The target is the quinol monooxygenase YgiN from Actinomycetes.

Target sequence: MTVDRGQWTLLEAQPGKGDVLAEFLRECHGLAASETGTVAWLALRLSETTFGLLATFQGEPARRVHLAGAIPAGIAHAAGELLAGEPDSRPVDILGAT

Starting antibody Fv (chains H: and L:, each numbered sequentially; target residues have no prefix): VH: DVQLQESGPGLVKPSQSLSLTCSVTGYSITGGYFWNWIRQFPGNKLEWMGYIIFNGFTYYNPSLKNRVSITRDTSKNQFFLKLNSVTAEDTARYYCTRINGDSSYWGQGTLVTVSA VL: DIVMTQSQKFMSTSVGDRVSITCKASQNSDSVVAWYQQKPGQSPKLLIYSDTLRATGVPDRFTGSGSGTDFTLTINNMKSEDLADYFCQQKNYKQITFGAGTKLELK

Predicted complex (target, then binder):
Amino acid sequence: MTVDRGQWTLLEAQPGKGDVLAEFLRECHGLAASETGTVAWLALRLSETTFGLLATFQGEPARRVHLAGAIPAGIAHAAGELLAGEPDSRPVDILGAT
Amino acid sequence: DVQLQESGPGLVKPSQSLSLTCSVTGYSITGGYFWNWIRQFPGNKLEWMGYIIFNGFTYYNPSLKNRVSITRDTSKNQFFLKLNSVTAEDTARYYCTRINGDSSYWGQGTLVTVSA
Amino acid sequence: DIVMTQSQKFMSTSVGDRVSITCKASQNSDSVVAWYQQKPGQSPKLLIYSDTLRATGVPDRFTGSGSGTDFTLTINNMKSEDLADYFCQQKNYKQITFGAGTKLELK
Repeated sequence: MTVDRGQWTLLEAQPGKGDVLAEFLRECHGLAASETGTVAWLALRLSETTFGLLATFQGEPARRVHLAGAIPAGIAHAAGELLAGEPDSRPVDILGAT
Repeated sequence: DVQLQESGPGLVKPSQSLSLTCSVTGYSITGGYFWNWIRQFPGNKLEWMGYIIFNGFTYYNPSLKNRVSITRDTSKNQFFLKLNSVTAEDTARYYCTRINGDSSYWGQGTLVTVSA
Repeated sequence: DIVMTQSQKFMSTSVGDRVSITCKASQNSDSVVAWYQQKPGQSPKLLIYSDTLRATGVPDRFTGSGSGTDFTLTINNMKSEDLADYFCQQKNYKQITFGAGTKLELK
């Protein structure tokens, strides 16, 4: 019913790895369709090497299913080769969505 | 609908390797979700052995990581278990599964006995 | 790693009873907890996911509750077909861990 939960993640690519990370995130977007509890999944490129991810959910249970899912697993596995540091990920409340 | 079917030898000698195949229909193993091997010992204890995910990455139970490997053949929509250096303590029913936080599909399981 | 403890291996019950099966996680985490039912000769069947939500087709007499480290599966109005083994499971993106199971038996 109401989209009221989200997860915000910042990713920083290693120098020279921005385009590779972008392509990996496009693959992850293809998987978001299999997550029936994930209403929106957005991958945002903020600069050459800085990316944001916003996923949105109807309620906390769907958010927790996503956090246990294949996209976070894939990002965690790829981190050593693609990321300059650990992902900065946090829950957010969605104050309004259309 | 998704179906998983285990296949492989039912008897393995100690110190050899156990090899099993999971054949999947109704969904691509390169899709989302976690493609797991889970075994159930005599006495019914369940032990997760590891999984492979959409891009070929694997995660293994730390108690088994030295002996276990999981691989796949995406053209046949199959994934595989290899468990090295088996002993009688590896006698169990082996399941392949597709698991997510909100869904769970299991094969019927195949009994593997490790005996001289 | 998270250890899931089901402190009772066996529970005796009668048809019509309210039965509660408990499971304790070794730490509070961002994992999800599920409950499975397994009858003799069958594969485990998902009953409860994401701590409290019933899987499709599961009767409403099964309820999941709890948060943090303490989780409970409750069967209201126990029926003879509910005699089975019950397992809790945690999952995060790295690992899956099962409790040792609780077997429901008739008194």

All structures and binding changes here are computed predictions, not laboratory measurements.

## Candidate 1: L:Tyr93

Is the antibody a worse binder after changing L:tyrosine 93 to asparagine?

Prediction: No, it binds better.

In CDR-L3, the tyrosine lies against Ala68, Pro72, Ala73 and Ala76. Asparagine keeps only Ala68 and Ala73. Meanwhile, H:Tyr51 gains a hydrogen bond to His77 and H:Tyr59 loses one to the Ala73 backbone. The smaller side chain may let the antibody settle differently against this helix. This candidate becomes the baseline.

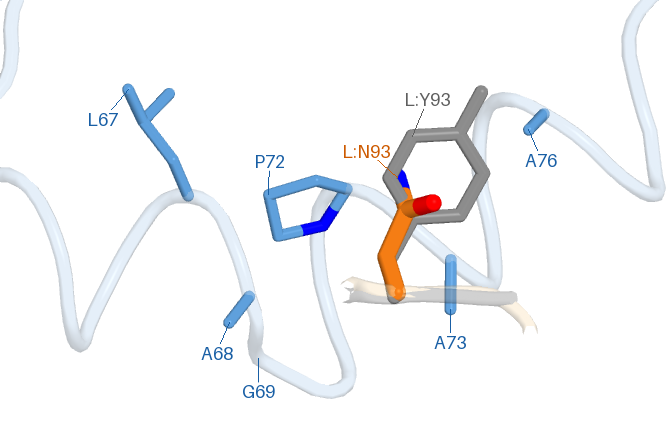
L:Tyrosine 93 to asparagine near Ala68, Pro72, Ala73 and Ala76, with the old side chain gray, the new one orange and target residues blue. Throughout, dashed lines are the polar contacts of just the one model drawn; the text follows the consensus of the predictions, so the two can differ.

## Candidate 2: H:Tyr27 and L:Lys91

Are H:tyrosine 27 to alanine and L:lysine 91 to methionine likely to make the antibody stickier?

Prediction: Yes, likely stickier.

CDR-H1 gives up a glancing contact with Ser34, while in CDR-L3 a hydrogen bond to the Ala68 backbone becomes a faint touch. Elsewhere, H:Asn55 gains a hydrogen bond to Glu27 and H:Tyr33 loses one to Ser34. Removing a charge beside an alanine may help, but neither substitution is tested alone. Both join the baseline.

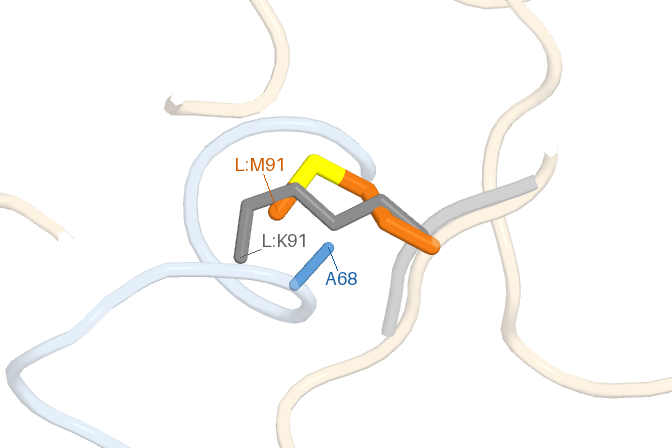
L:Lysine 91 to methionine beside Ala68.

## Candidate 3: H:Phe57 and L:Tyr49

Do H:phenylalanine 57 to aspartate and L:tyrosine 49 to valine leave affinity intact?

Prediction: No, affinity drops sharply.

The CDR-H2 phenylalanine spans Phe24, Gly74, His77 and Ala78, whereas aspartate reaches only His77. In the framework, valine loses the tyrosine's contact with Val65. A short, charged group probably suits the largely nonpolar patch poorly, though either substitution could contribute.

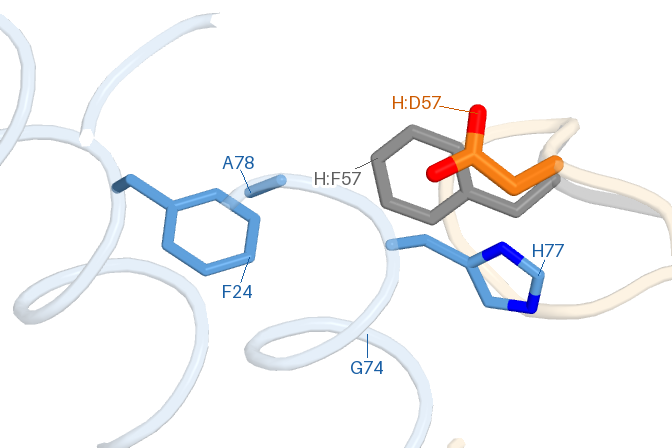
H:Phenylalanine 57 to aspartate near Phe24, Gly74, His77 and Ala78.

## Candidate 4: H:Phe34

Is H:phenylalanine 34 to asparagine harmful or helpful to the complex?

Prediction: Very harmful.

This CDR-H1 ring covers Ala68, Gly69, Ala70 and Ala73. Asparagine only grazes the first three, and H:Phe54 loses Phe24 and Cys28. Such small target residues leave a shallow surface that a broad, nonpolar ring probably covers better than an amide does.

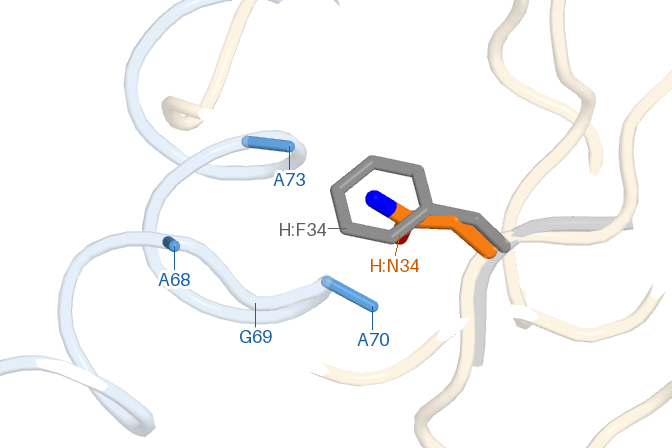
H:Phenylalanine 34 to asparagine near Ala68, Gly69, Ala70 and Ala73.

## Candidate 5: H:Asp102 and L:Ser50

Do H:aspartate 102 to serine and L:serine 50 to methionine improve recognition of the target?

Prediction: No, recognition worsens greatly.

In CDR-H3, serine keeps the aspartate's contact with Val65. In CDR-L2, methionine trades a hydrogen bond to the Pro61 backbone for contact with Val65, while L:Tyr49 and L:Leu53 lose their target contacts. Methionine may crowd this corner, but the two effects cannot be separated.

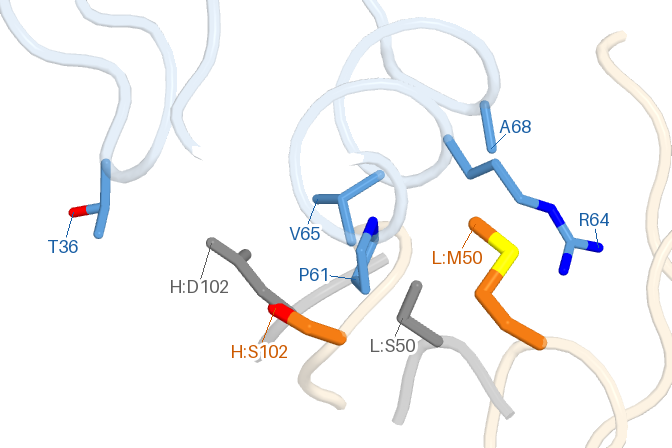
L:Serine 50 to methionine and H:aspartate 102 to serine, with Pro61, Arg64 and Val65.

## Candidate 6: L:Asn92

Does L:asparagine 92 to valine weaken the interaction?

Prediction: Yes, it weakens it.

The asparagine only brushes Ala68, and valine makes no lasting contact. More tellingly, neighboring L:Asn93 loses Ala68 and Ala73, suggesting that L:Asn92 helps hold CDR-L3 in shape.

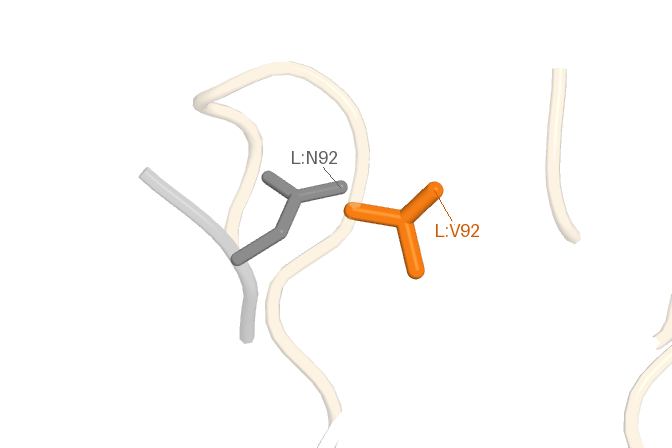
L:Asparagine 92 to valine, with the old binder overlaid on the new pose and no target residue near enough to draw.

## Candidate 7: L:Leu53

Does the antibody bind worse than the baseline after L:leucine 53 to valine?

Prediction: No, it binds about the same.

Both side chains rest against Pro61 from CDR-L2, so a shorter nonpolar group seems sufficient. The baseline keeps leucine.

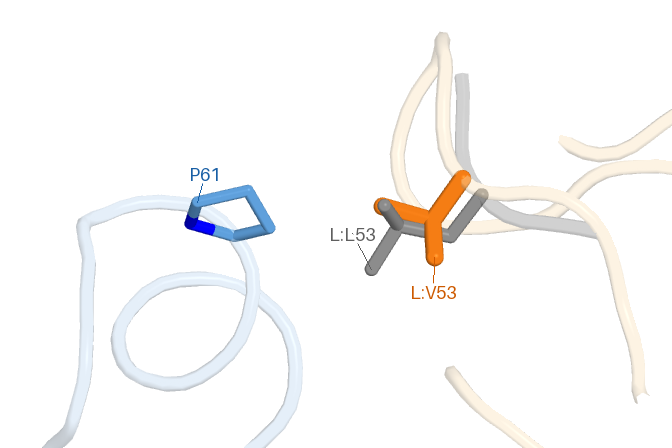
L:Leucine 53 to valine beside Pro61.

## Candidate 8: H:Gly32 and H:Tyr59

Are H:glycine 32 to aspartate and H:tyrosine 59 to phenylalanine likely to make the antibody stickier?

Prediction: No, likely less sticky.

The CDR-H1 glycine skims Leu31 and Ala70. Aspartate reaches Leu31, Glu35 and Ile71, but brings its negative charge close to that of Glu35. In CDR-H2, phenylalanine retains the contact with His77. Repulsion is a plausible cause, although the missing hydroxyl could also matter.

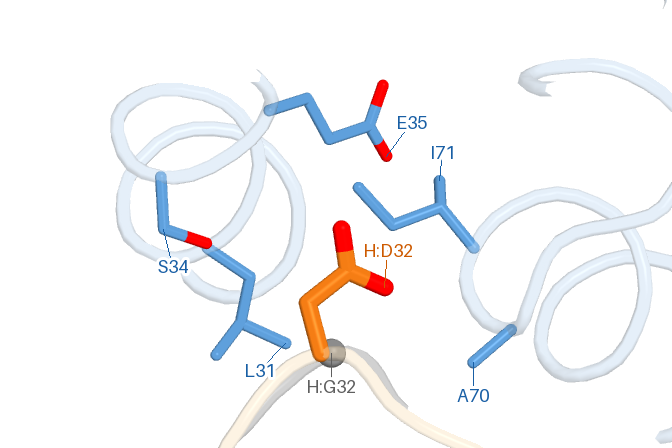
H:Glycine 32 to aspartate near Leu31, Glu35, Ala70 and Ile71.

## Candidate 9: H:Asp102

Does H:aspartate 102 to lysine leave affinity intact?

Prediction: No, affinity drops.

Lysine gives up Val65 and forms a hydrogen bond to Thr36 in a target loop. Elsewhere, H:Asn55 loses its bond to Glu27 and H:Phe57 loses Phe24. The new bond apparently cannot offset those losses.

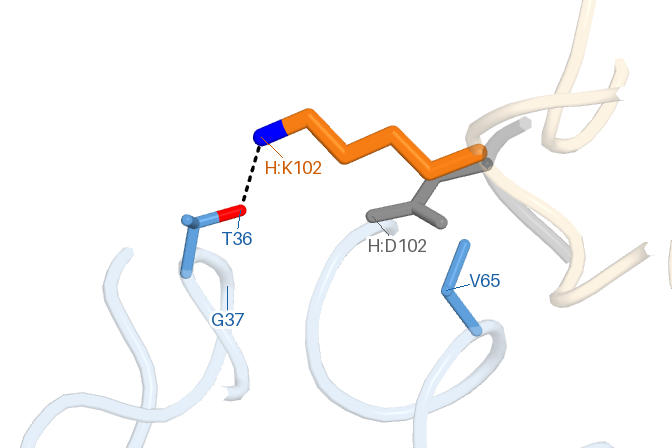
H:Aspartate 102 to lysine near Thr36, Gly37 and Val65.

## Candidate 10: L:Val32

Is L:valine 32 to isoleucine harmful or helpful?

Prediction: Neither; it is roughly neutral.

This CDR-L1 valine touches Arg64, and the longer isoleucine also reaches Val65 and Ala68. There seems to be room for it, but the extra contact brings no clear predicted gain. Valine stays.

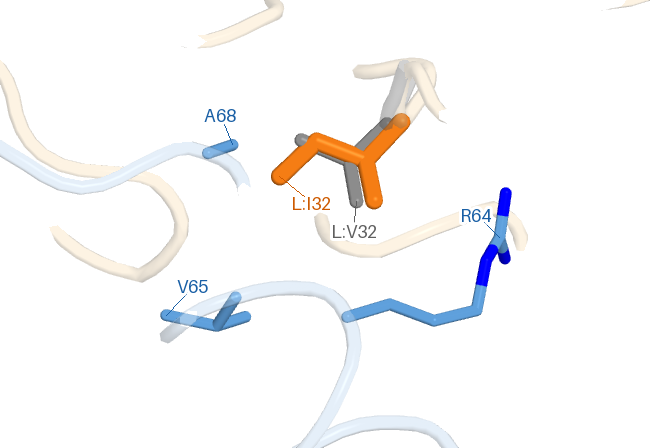
L:Valine 32 to isoleucine near Arg64, Val65 and Ala68.

## Candidate 11: H:Phe57

Does H:phenylalanine 57 to methionine improve recognition?

Prediction: No, recognition worsens.

Like aspartate earlier, methionine keeps His77 but loses Phe24, Gly74 and Ala78. Since methionine is nonpolar too, the ring's breadth and rigidity probably matter as well as its hydrophobicity.

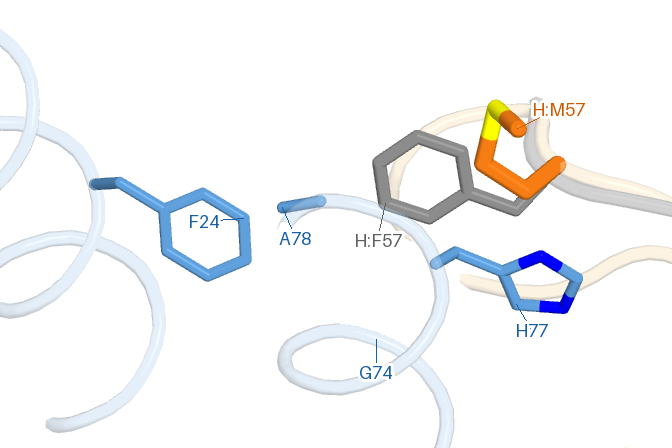
H:Phenylalanine 57 to methionine near Phe24, Gly74, His77 and Ala78.

## Candidate 12: L:Leu53

Does L:leucine 53 to isoleucine weaken the interaction?

Prediction: No, it is essentially unaffected.

Isoleucine meets Pro61 just as leucine and valine do, so the exact branching seems unimportant. The baseline is unchanged.

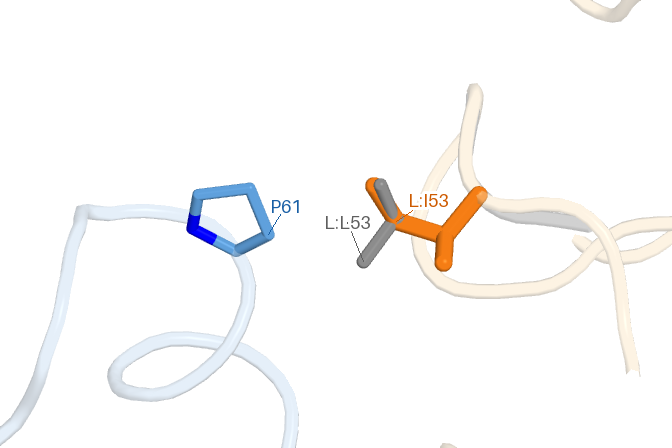
L:Leucine 53 to isoleucine beside Pro61.

## Candidate 13: L:Asn92

Is the antibody a worse binder after L:asparagine 92 to methionine?

Prediction: Yes, it binds much worse.

As with valine, the faint contact with Ala68 disappears and L:Asn93 loses Ala68 and Ala73. The H:Asn55 bond to Glu27 goes too. Two differently shaped nonpolar replacements disturb the same neighbor, hinting that the polar amide supports the loop.

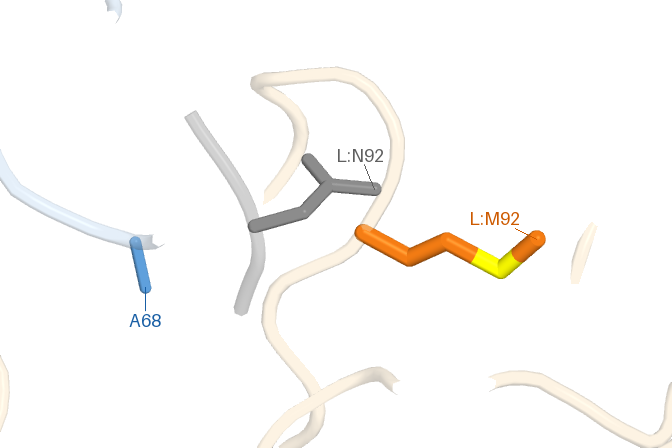
L:Asparagine 92 to methionine near Ala68.

## Candidate 14: H:Gly32 and H:Phe34

Are H:glycine 32 to phenylalanine and H:phenylalanine 34 to methionine likely to make the antibody stickier?

Prediction: No, likely far less sticky.

The new ring reaches Leu31, Glu35 and Ile71, while methionine keeps Gly69 and Ala70 but loses Ala68 and Ala73. The hydrogen bonds to His77 and Glu27 also vanish. Crowding at H:32, poorer coverage at H:34, or both could be responsible.

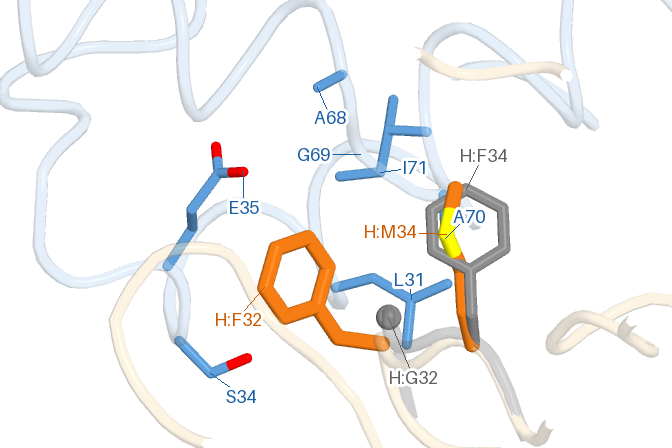
H:Glycine 32 to phenylalanine and H:phenylalanine 34 to methionine, with Leu31, Glu35 and Ala68 through Ile71.

## Candidate 15: H:Asn55

Does H:asparagine 55 to glutamine leave affinity intact?

Prediction: Affinity actually increases.

Glutamine keeps this CDR-H2 position's hydrogen bond to Glu27 and now also lies against Phe24 and Glu27. Its extra methylene probably supplies useful reach, outweighing the lost contact between L:Tyr49 and Val65. This candidate becomes the baseline.

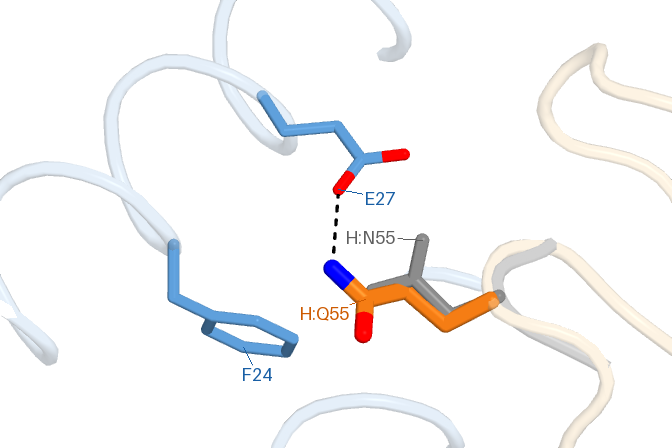
H:Asparagine 55 to glutamine beside Phe24 and Glu27.

## What this target wants

The best design is candidate 15, predicted to bind far better than the start, with a confidently modelled interface. It carries H:Ala27, H:Gln55, L:Met91 and L:Asn93.

Final sequence: VH: DVQLQESGPGLVKPSQSLSLTCSVTGASITGGYFWNWIRQFPGNKLEWMGYIIFQGFTYYNPSLKNRVSITRDTSKNQFFLKLNSVTAEDTARYYCTRINGDSSYWGQGTLVTVSA VL: DIVMTQSQKFMSTSVGDRVSITCKASQNSDSVVAWYQQKPGQSPKLLIYSDTLRATGVPDRFTGSGSGTDFTLTINNMKSEDLADYFCQQMNNKQITFGAGTKLELK

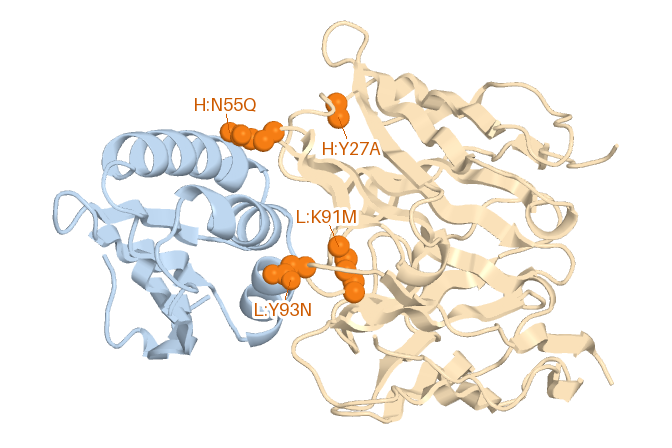
The final complex, with the target pale blue, the binder pale orange and side chains that differ from the start as orange spheres.

The predictions favor aromatic rings on this mostly helical surface: H:Phe34 over Ala68 to Ala73, and H:Phe57 across Phe24, Gly74, His77 and Ala78. H:Phe54 also sits against Phe24, Cys28 and Leu31, though it is never varied.

Among polar residues, they favor glutamine at H:55 to reach Glu27, asparagine over tyrosine at L:93, and keeping L:Asn92 and H:Asp102. The final model also retains the L:Asp51 salt bridge to Arg64 and hydrogen bonds from L:Ser31 to Arg64, L:Ser50 to Pro61 and H:Tyr51 to His77. L:32 and L:53 tolerate the branched nonpolar side chains tried.

The predictions argue against replacing the rings at H:34 and H:57, putting nonpolar residues at L:92, or placing lysine at H:102. Enlarging H:Gly32 or L:Ser50 also looks risky, though that evidence comes only from paired substitutions.